# An antibody Fv against the helical face of aq_532

The surface covered by this binder was a helical face of aq_532, an uncharacterized protein from Aquifex aeolicus. It mixed lysines and arginines with acidic, small polar and hydrophobic side chains. None of these antibodies was made or assayed, so every structure and every effect on binding is a prediction.

Target sequence: SDYLLRAESLFSQLKDANAKEETPYLYGKVKGYYEAIKLYAVEYKEDRIKTLFTLMSKNTKKAVRGAYTEREPLTELITFEPRVYFEEYCDGIMDECFYEKHYEKEKFIELVDYFSLKRRVEFLRNHEGKYCAPFDFGMAEALFNAVSLELMQEKPDEKVLIALREKLEPILVMAEEKLRYAMKKELPCYRNRLSEHIGYWKP

Starting antibody: VH: QVTLKESGPTLVKPTQTLTLTCTFSGFSLSTFGMGVAWIRQPPGKALEWLAHIYWDDEEDYYPALENRLTITKDTSKNQVVLTMTNMDPVDTATYYCARIEGWYDSSGPFDYWGQGTLVTVSS VL: EIVLTQSPDFQSVTPKEKVTITCRASQSIGTYIHWYQQKPDQYPKLLIKYASESISGVPSRFSGSGSGTDFTLTINSLEAEDAATYYCQQSYSWPYTFGQGTKVEIK

This is the structural model for those sequences.
Amino acid sequence: SDYLLRAESLFSQLKDANAKEETPYLYGKVKGYYEAIKLYAVEYKEDRIKTLFTLMSKNTKKAVRGAYTEREPLTELITFEPRVYFEEYCDGIMDECFYEKHYEKEKFIELVDYFSLKRRVEFLRNHEGKYCAPFDFGMAEALFNAVSLELMQEKPDEKVLIALREKLEPILVMAEEKLRYAMKKELPCYRNRLSEHIGYWKP
Amino acid sequence: QVTLKESGPTLVKPTQTLTLTCTFSGFSLSTFGMGVAWIRQPPGKALEWLAHIYWDDEEDYYPALENRLTITKDTSKNQVVLTMTNMDPVDTATYYCARIEGWYDSSGPFDYWGQGTLVTVSS
Amino acid sequence: EIVLTQSPDFQSVTPKEKVTITCRASQSIGTYIHWYQQKPDQYPKLLIKYASESISGVPSRFSGSGSGTDFTLTINSLEAEDAATYYCQQSYSWPYTFGQGTKVEIK
């Protein structure tokens, strides 16, 4: 199947709507899903490609409608919530048992430093990343969602996880640097939002 | 083993409301990306898309008919229902329900169709 | 609204001959075009999806091509059972539309 050709048709819709300028967060998110699809196409993993393409399409539809209505909502954040289990071991001579707390897929979580990625994406999401670094944040969020979806697989692919992390890291750093600069300089994207919230609870 | 079947009245008087039920098996609307559409075909004329509904409750309607159409689903019964108000003789057509292949970006392709039900609107 | 214009409206073709049906979109739709066969008094059957992708159970004599605005359905060697009306359908953007149809008869 030629999912890349189908994806190019979605970019034509975005271009016609001027989504890069009108809805930069959603445009970035669509671009991030496209980059993830390209990684899976190298490995020919059709089920993952179909899932990512569906998310790409849904965000394209929202970007086009949002450009028309001048409205750009936050969209899906997909987080992997690993189950906790306890591994028991017992000393038969002493008749004592001990347990250790473990996460499912601990190896893969550590491979991509998942909990750190999650905190960093959530920080951007909760602190005006959409306004101060819309394209980079959107793209990072989509790539992060692809990481979460891969971790949810029964047997995650280490090569894909590494490739996703490698694409995600520089984009996430750029978004974080833009937000950090905006916070330090109190740029309108950040300052205007802060002023609104401070007004509710001034000491 | 995917099947769809339309049911409902075959004769309706002008101004009445038409309710058609699509009952399907071999797939579920709880499955990610799944959708069902309604398409009609006036006698001797081309196919016309009317509406669709997806697993996540997203629904769209043909613009000129959106005031008259309502699509709903009952996932537990594997049913999708189309309601069309204020029927007119020009609405005489064979009405089909069809499965949208599991790509969320649009309505189509339609990989499985019901047999269709002819609805005649006359006094 | 995207208009799909099929050509020709009607063909009468000798068995074993090649049939070519075209579908032109009023704007670029990438490869978001699908082809259906509808035999008399039957429901439509999907033949080709996304311009050229084959469907399990459809004879290999059916093939599709095109991208952008111009699309073609080809039947390499027409069989008697292929007498039907053929429709193209776009899934690129709402509202989703069909072509007017091309009727193929056996001569």

HC and LC mark the antibody's heavy and light chains, and numbering runs sequentially along each chain rather than following an antibody scheme. Each design was compared with its parent, the best design up to that point.

## The heavy-chain loops and their partners

The first design combined HC W103Y and HC S107T, both in CDR-H3, and scored as poorly as the starting antibody. One mutation replaced an indole with a smaller phenol, and the other added a methyl group. Neither antibody could be placed reliably on the target, so there were no contacts to compare.

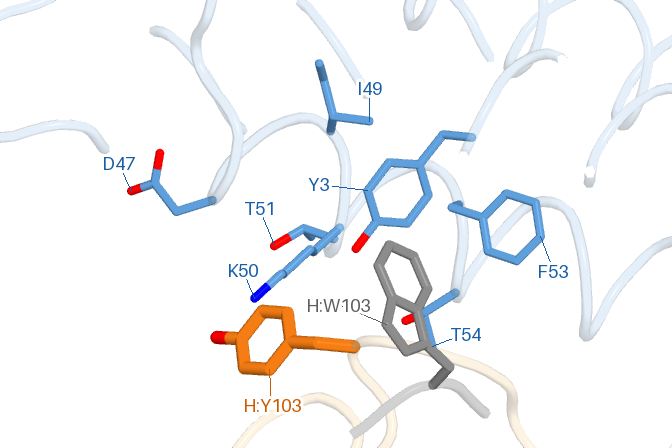
HC W103Y near target Asp47, Lys50 and Thr51, with the old side chain in gray, the new one in orange and target residues in blue. In every panel, a dashed line is a polar contact in that particular model; the text goes by what most predictions agree on, which may be fewer bonds.

Pairing HC W103Y with LC S93D, which put a negative charge in CDR-L3, also scored level with the start. The binding orientation remained uncertain, and the starting antibody stayed the parent.

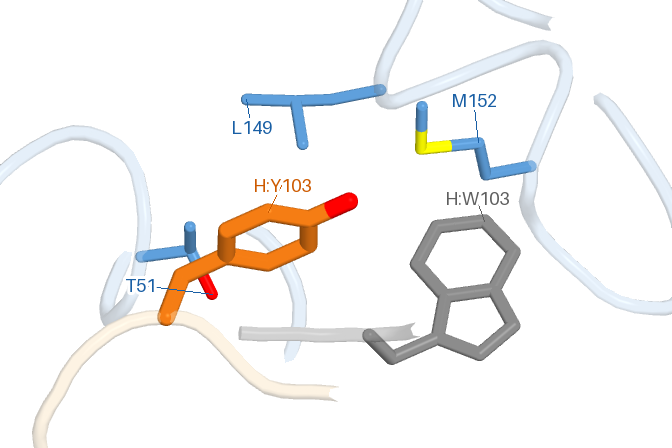
HC W103Y near target Thr51, Leu149 and Met152, with the old binder superimposed on the new pose.

HC W103Y together with HC E58D, in CDR-H2, scored far above the parent. The complex now had a defined arrangement. HC Tyr103 lay against target Lys50 and Thr51, hydrogen bonding to Thr51 and the backbone of Asp47. HC Asp58 rested on target Lys58 and Lys62 and formed salt bridges with Lys58 and Arg65.

The shorter acid may have held its charge in a suitable place on this basic patch. Tyrosine had not sufficed with its earlier partners, but aspartate was never tried alone, so the gain belonged to the pair. Both mutations were carried forward.

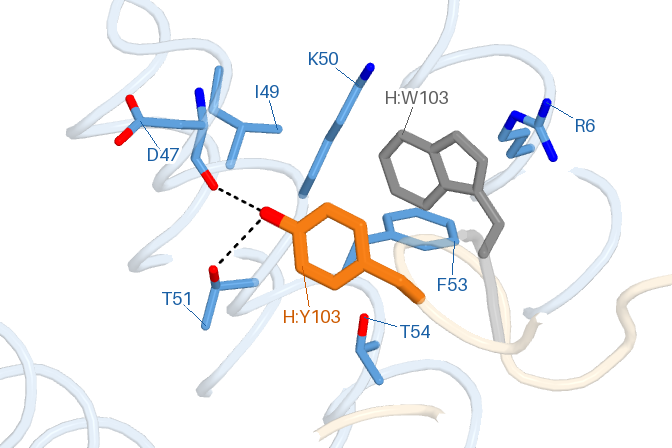
HC W103Y among target Asp47, Lys50, Thr51 and Thr54.

HC F32E, in CDR-H1, was expected to reduce affinity greatly. The phenylalanine had covered target Thr51, Thr54 and Leu55, whereas with glutamate the antibody had no dependable placement. Threonine methyl groups and a leucine offer a nonpolar surface, which probably could not compensate a carboxylate for the water it would lose. HC Phe32 was retained.

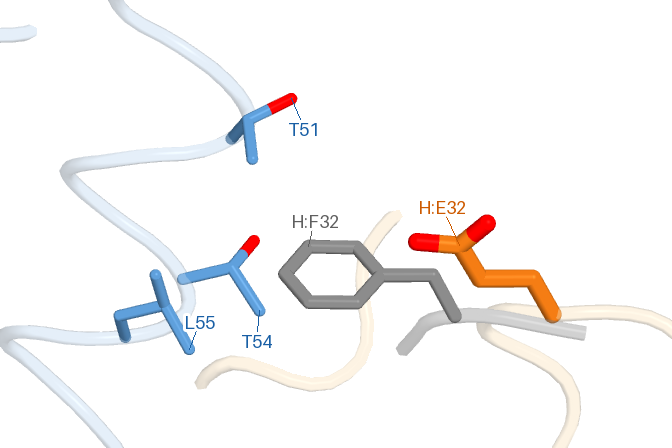
HC F32E beside target Thr51, Thr54 and Leu55.

## CDR-L3 and the neighboring heavy-chain loops

A design carrying HC W55Y in CDR-H2 and LC Y92L in CDR-L3 scored below the parent and was set aside. HC Trp55 had leaned on target Thr54 and Lys58, but the smaller tyrosine only grazed Lys58. LC Leu92 still touched target Gln13, yet lost the hydrogen bonds that LC Tyr92 had made to target Asp16, Lys61 and the Gln13 backbone.

The antibody also shifted. HC Asp58 and Asp60 gained salt bridges to target Lys61, while bridges to target Lys58 and Lys62 were lost. Either the smaller ring or the missing hydroxyl could have contributed.

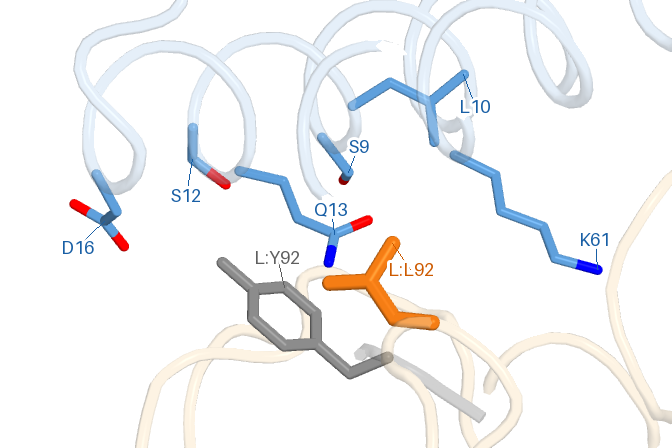
LC Y92L with target Gln13, Asp16 and Lys61.

HC Y112S, at the base of CDR-H3, and LC S93L were together expected to enhance affinity, and this design became the parent. HC position 112 made no lasting target contact with either side chain. LC Ser93 had brushed target Lys61, and leucine instead brushed Val64, a chemically reasonable neighbor. Meanwhile LC Tyr92 lost its hydrogen bond to the target Gln13 backbone. These small changes did not clearly explain the gain.

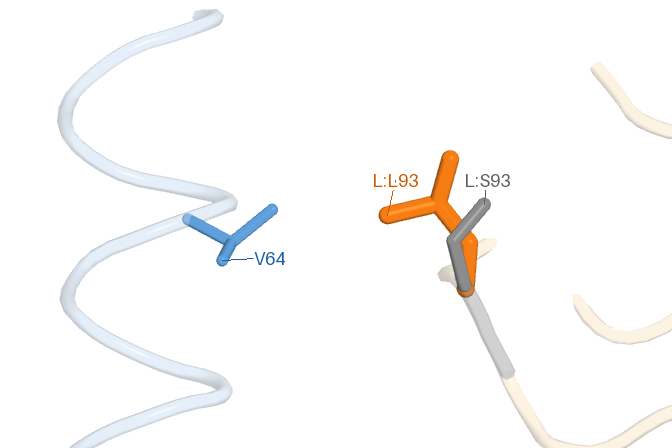
LC S93L next to target Val64.

## CDR-H3 and the framework

With HC S106Q in CDR-H3, the design scored below the parent. Serine had sat against target Lys58 and hydrogen bonded to Ser57 through both its backbone and its side chain. Glutamine kept the backbone bond, added a bond to target Lys58 and spread toward Thr54 and Lys61.

New salt bridges appeared elsewhere, but HC Tyr103 lost its hydrogen bond to target Asp47, and HC Tyr104 lost those to target Asp2 and Tyr3. The longer side chain may have gained its contacts by displacing the rest of the loop. Serine stayed.

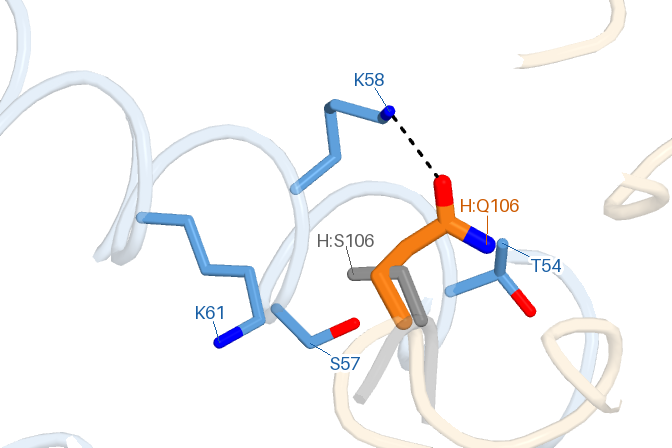
HC S106Q among target Thr54, Ser57, Lys58 and Lys61.

The framework mutation HC E66K, combined with the reversions HC S112Y and LC L93S, scored about the same as the parent. Neither HC position engaged the target steadily before or after, and LC Ser93 gave up the faint contact with target Val64. Elsewhere HC Trp55 met target Thr54, and HC Asp58 bridged to target Arg65. Undoing both recent mutations thus cost little in this setting, leaving their earlier benefit hard to interpret. The parent was unchanged.

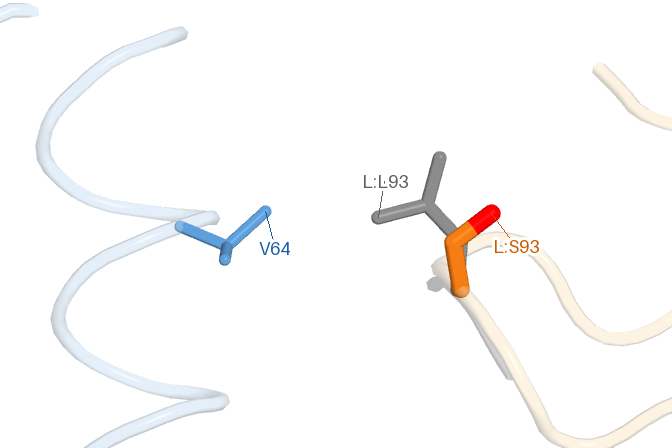
LC L93S beside target Val64.

HC S112Y alone was expected to leave affinity much as it was. Neither residue held onto the target, and contact gains and losses elsewhere, mostly in CDR-H2, apparently balanced. This suggested that HC Ser112 contributed little by itself, although it remained in the parent.

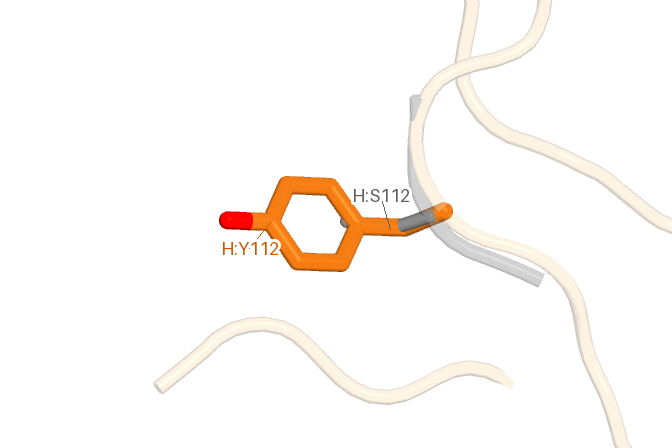
HC S112Y, with no target residue near enough to be drawn.

## The CDR-L3 edge of the interface

HC G102A in CDR-H3, with LC L93Y and LC W94L in CDR-L3, scored above the parent. Where leucine had only skimmed target Val64, LC Tyr93 nestled against Gln13, Val64 and Tyr68. LC Trp94 had lain on target Arg65, and its leucine replacement lay on Lys61. HC Ala102, like the glycine before it, scarcely reached target Thr54.

HC Asp58 also regained its salt bridge to target Arg65, and HC Trp55 and Ser106 added packing. The broad tyrosine ring plausibly covered surface that leucine could not, while removing the tryptophan may have freed the arginine. No mutation was isolated, and all three were carried forward.

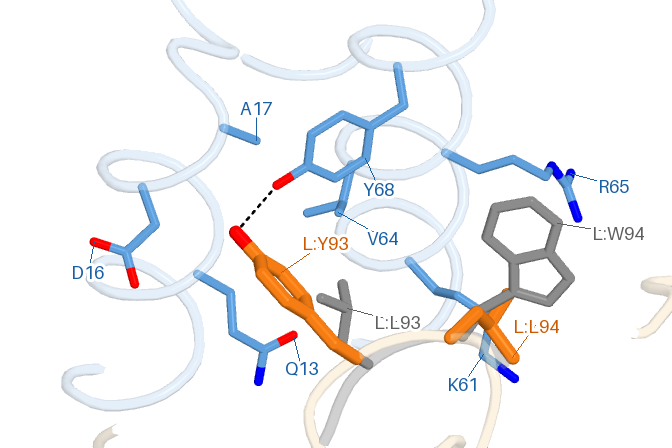
LC L93Y and LC W94L with target Gln13, Lys61, Val64, Arg65 and Tyr68.

## From the framework to the central loops

On this new parent, HC E66K and HC S112Y were expected to make little difference to affinity, and they were not kept. Both positions again lacked stable target contacts, although HC Glu59 lost a backbone hydrogen bond to target Arg65. The charge reversal was probably tolerated because it lay outside the interface.

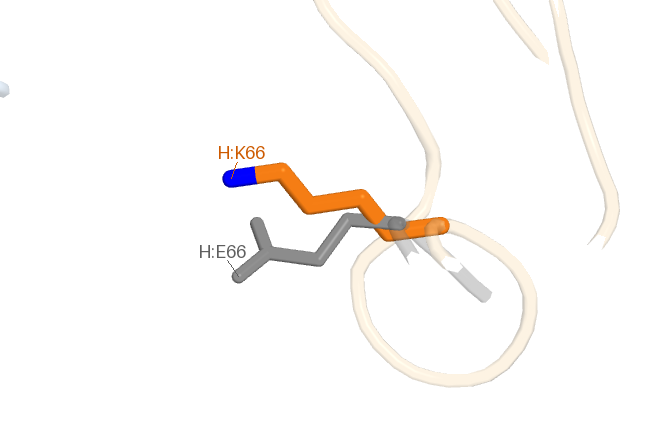
HC E66K, with no target residue within drawing distance.

The combination of HC F32Q in CDR-H1 and HC Y104K in CDR-H3 scored far below the parent and was dropped. HC Phe32 had covered the patch around target Leu55. HC Tyr104 had fitted against target Arg6, Lys50 and Phe53, hydrogen bonding to Asp2 and, through its backbone, to Thr54. Without the two rings, no trustworthy arrangement emerged. Lost packing and a positive charge near basic target residues were plausible causes, but the mutations' shares could not be separated.

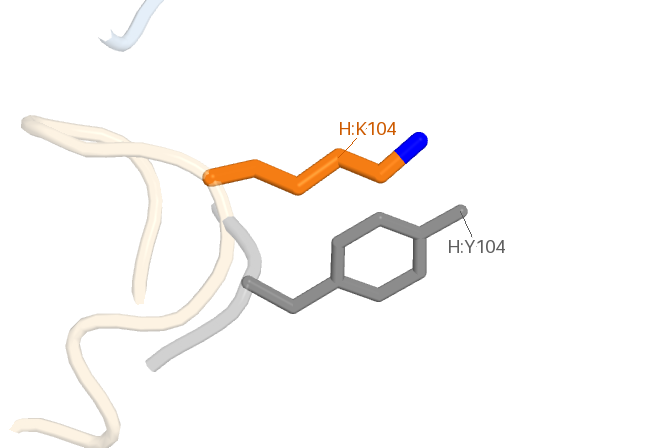
HC Y104K, with the old binder superimposed on the new pose and no target residue close enough to show.

HC S107Q in CDR-H3 and LC S28R in CDR-L1 were expected to reduce affinity sharply. HC Ser107 had just reached target Lys61, and glutamine made only glancing contacts with Leu10, Gln13 and Ser57. LC position 28 had no steady partner in either form.

Despite some new polar contacts elsewhere, HC Trp55 left target Thr54, and HC Asp58 and Glu59 lost their links to target Arg65. As at HC position 106, glutamine may have been too bulky, although an effect of the arginine could not be excluded. Neither mutation was adopted.

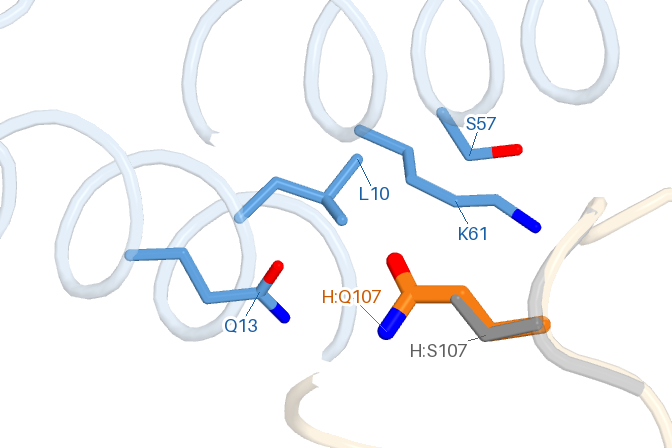
HC S107Q among target Leu10, Gln13, Ser57 and Lys61.

LC Y96W, in CDR-L3, scored roughly level with the parent and did not replace it. Tyrosine had hydrogen bonded to target Lys61, which tryptophan merely grazed. HC Tyr54 also lost its packing on target Lys58, and HC Glu59 its bond to target Arg65. The contacts did not explain why these losses cost so little.

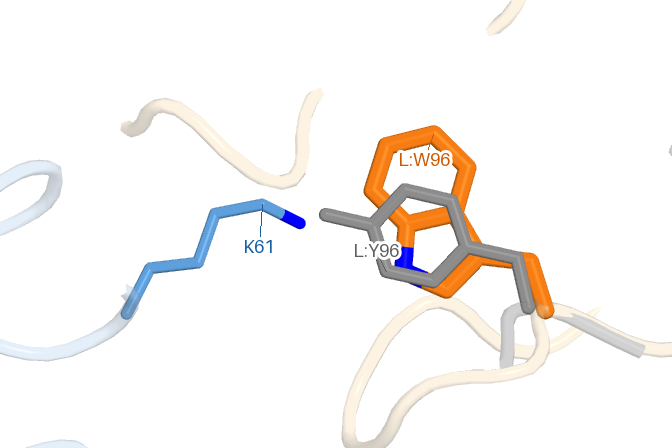
LC Y96W beside target Lys61.

## The whole interface

The best design was the one that introduced HC G102A, LC L93Y and LC W94L. Relative to the start, it carried HC E58D, G102A, W103Y and Y112S, plus LC S93Y and W94L. It scored far above the starting antibody, and its interface was predicted with moderate confidence.

Final antibody: VH: QVTLKESGPTLVKPTQTLTLTCTFSGFSLSTFGMGVAWIRQPPGKALEWLAHIYWDDDEDYYPALENRLTITKDTSKNQVVLTMTNMDPVDTATYYCARIEAYYDSSGPFDSWGQGTLVTVSS VL: EIVLTQSPDFQSVTPKEKVTITCRASQSIGTYIHWYQQKPDQYPKLLIKYASESISGVPSRFSGSGSGTDFTLTINSLEAEDAATYYCQQSYYLPYTFGQGTKVEIK

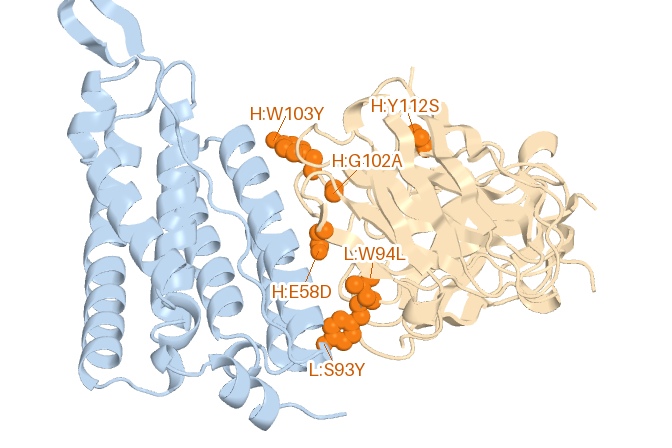
The final complex, with the target in pale blue, the binder in pale orange and side chains that differ from the start as orange spheres.

The predictions favored acids facing the target's basic residues: HC Asp56, Asp58 and Asp60 against the patch of target Lys58, Lys62 and Arg65, and HC Asp105 against target Arg6. They also favored aromatic packing, with HC Phe32 and Trp55 around target Thr54 and LC Tyr93 by target Val64 and Tyr68. At HC positions 103 and 104 and LC position 92, tyrosine supplied both a ring and hydrogen bonds, while small serines suited HC positions 106 and 107.

The changes to avoid, by these predictions, were polar replacements for HC Phe32, longer side chains at those two serines, and substitutions that removed HC Trp55, HC Tyr104 or LC Tyr92, though several of these were seen only in pairs. HC positions 66 and 112 appeared to matter little.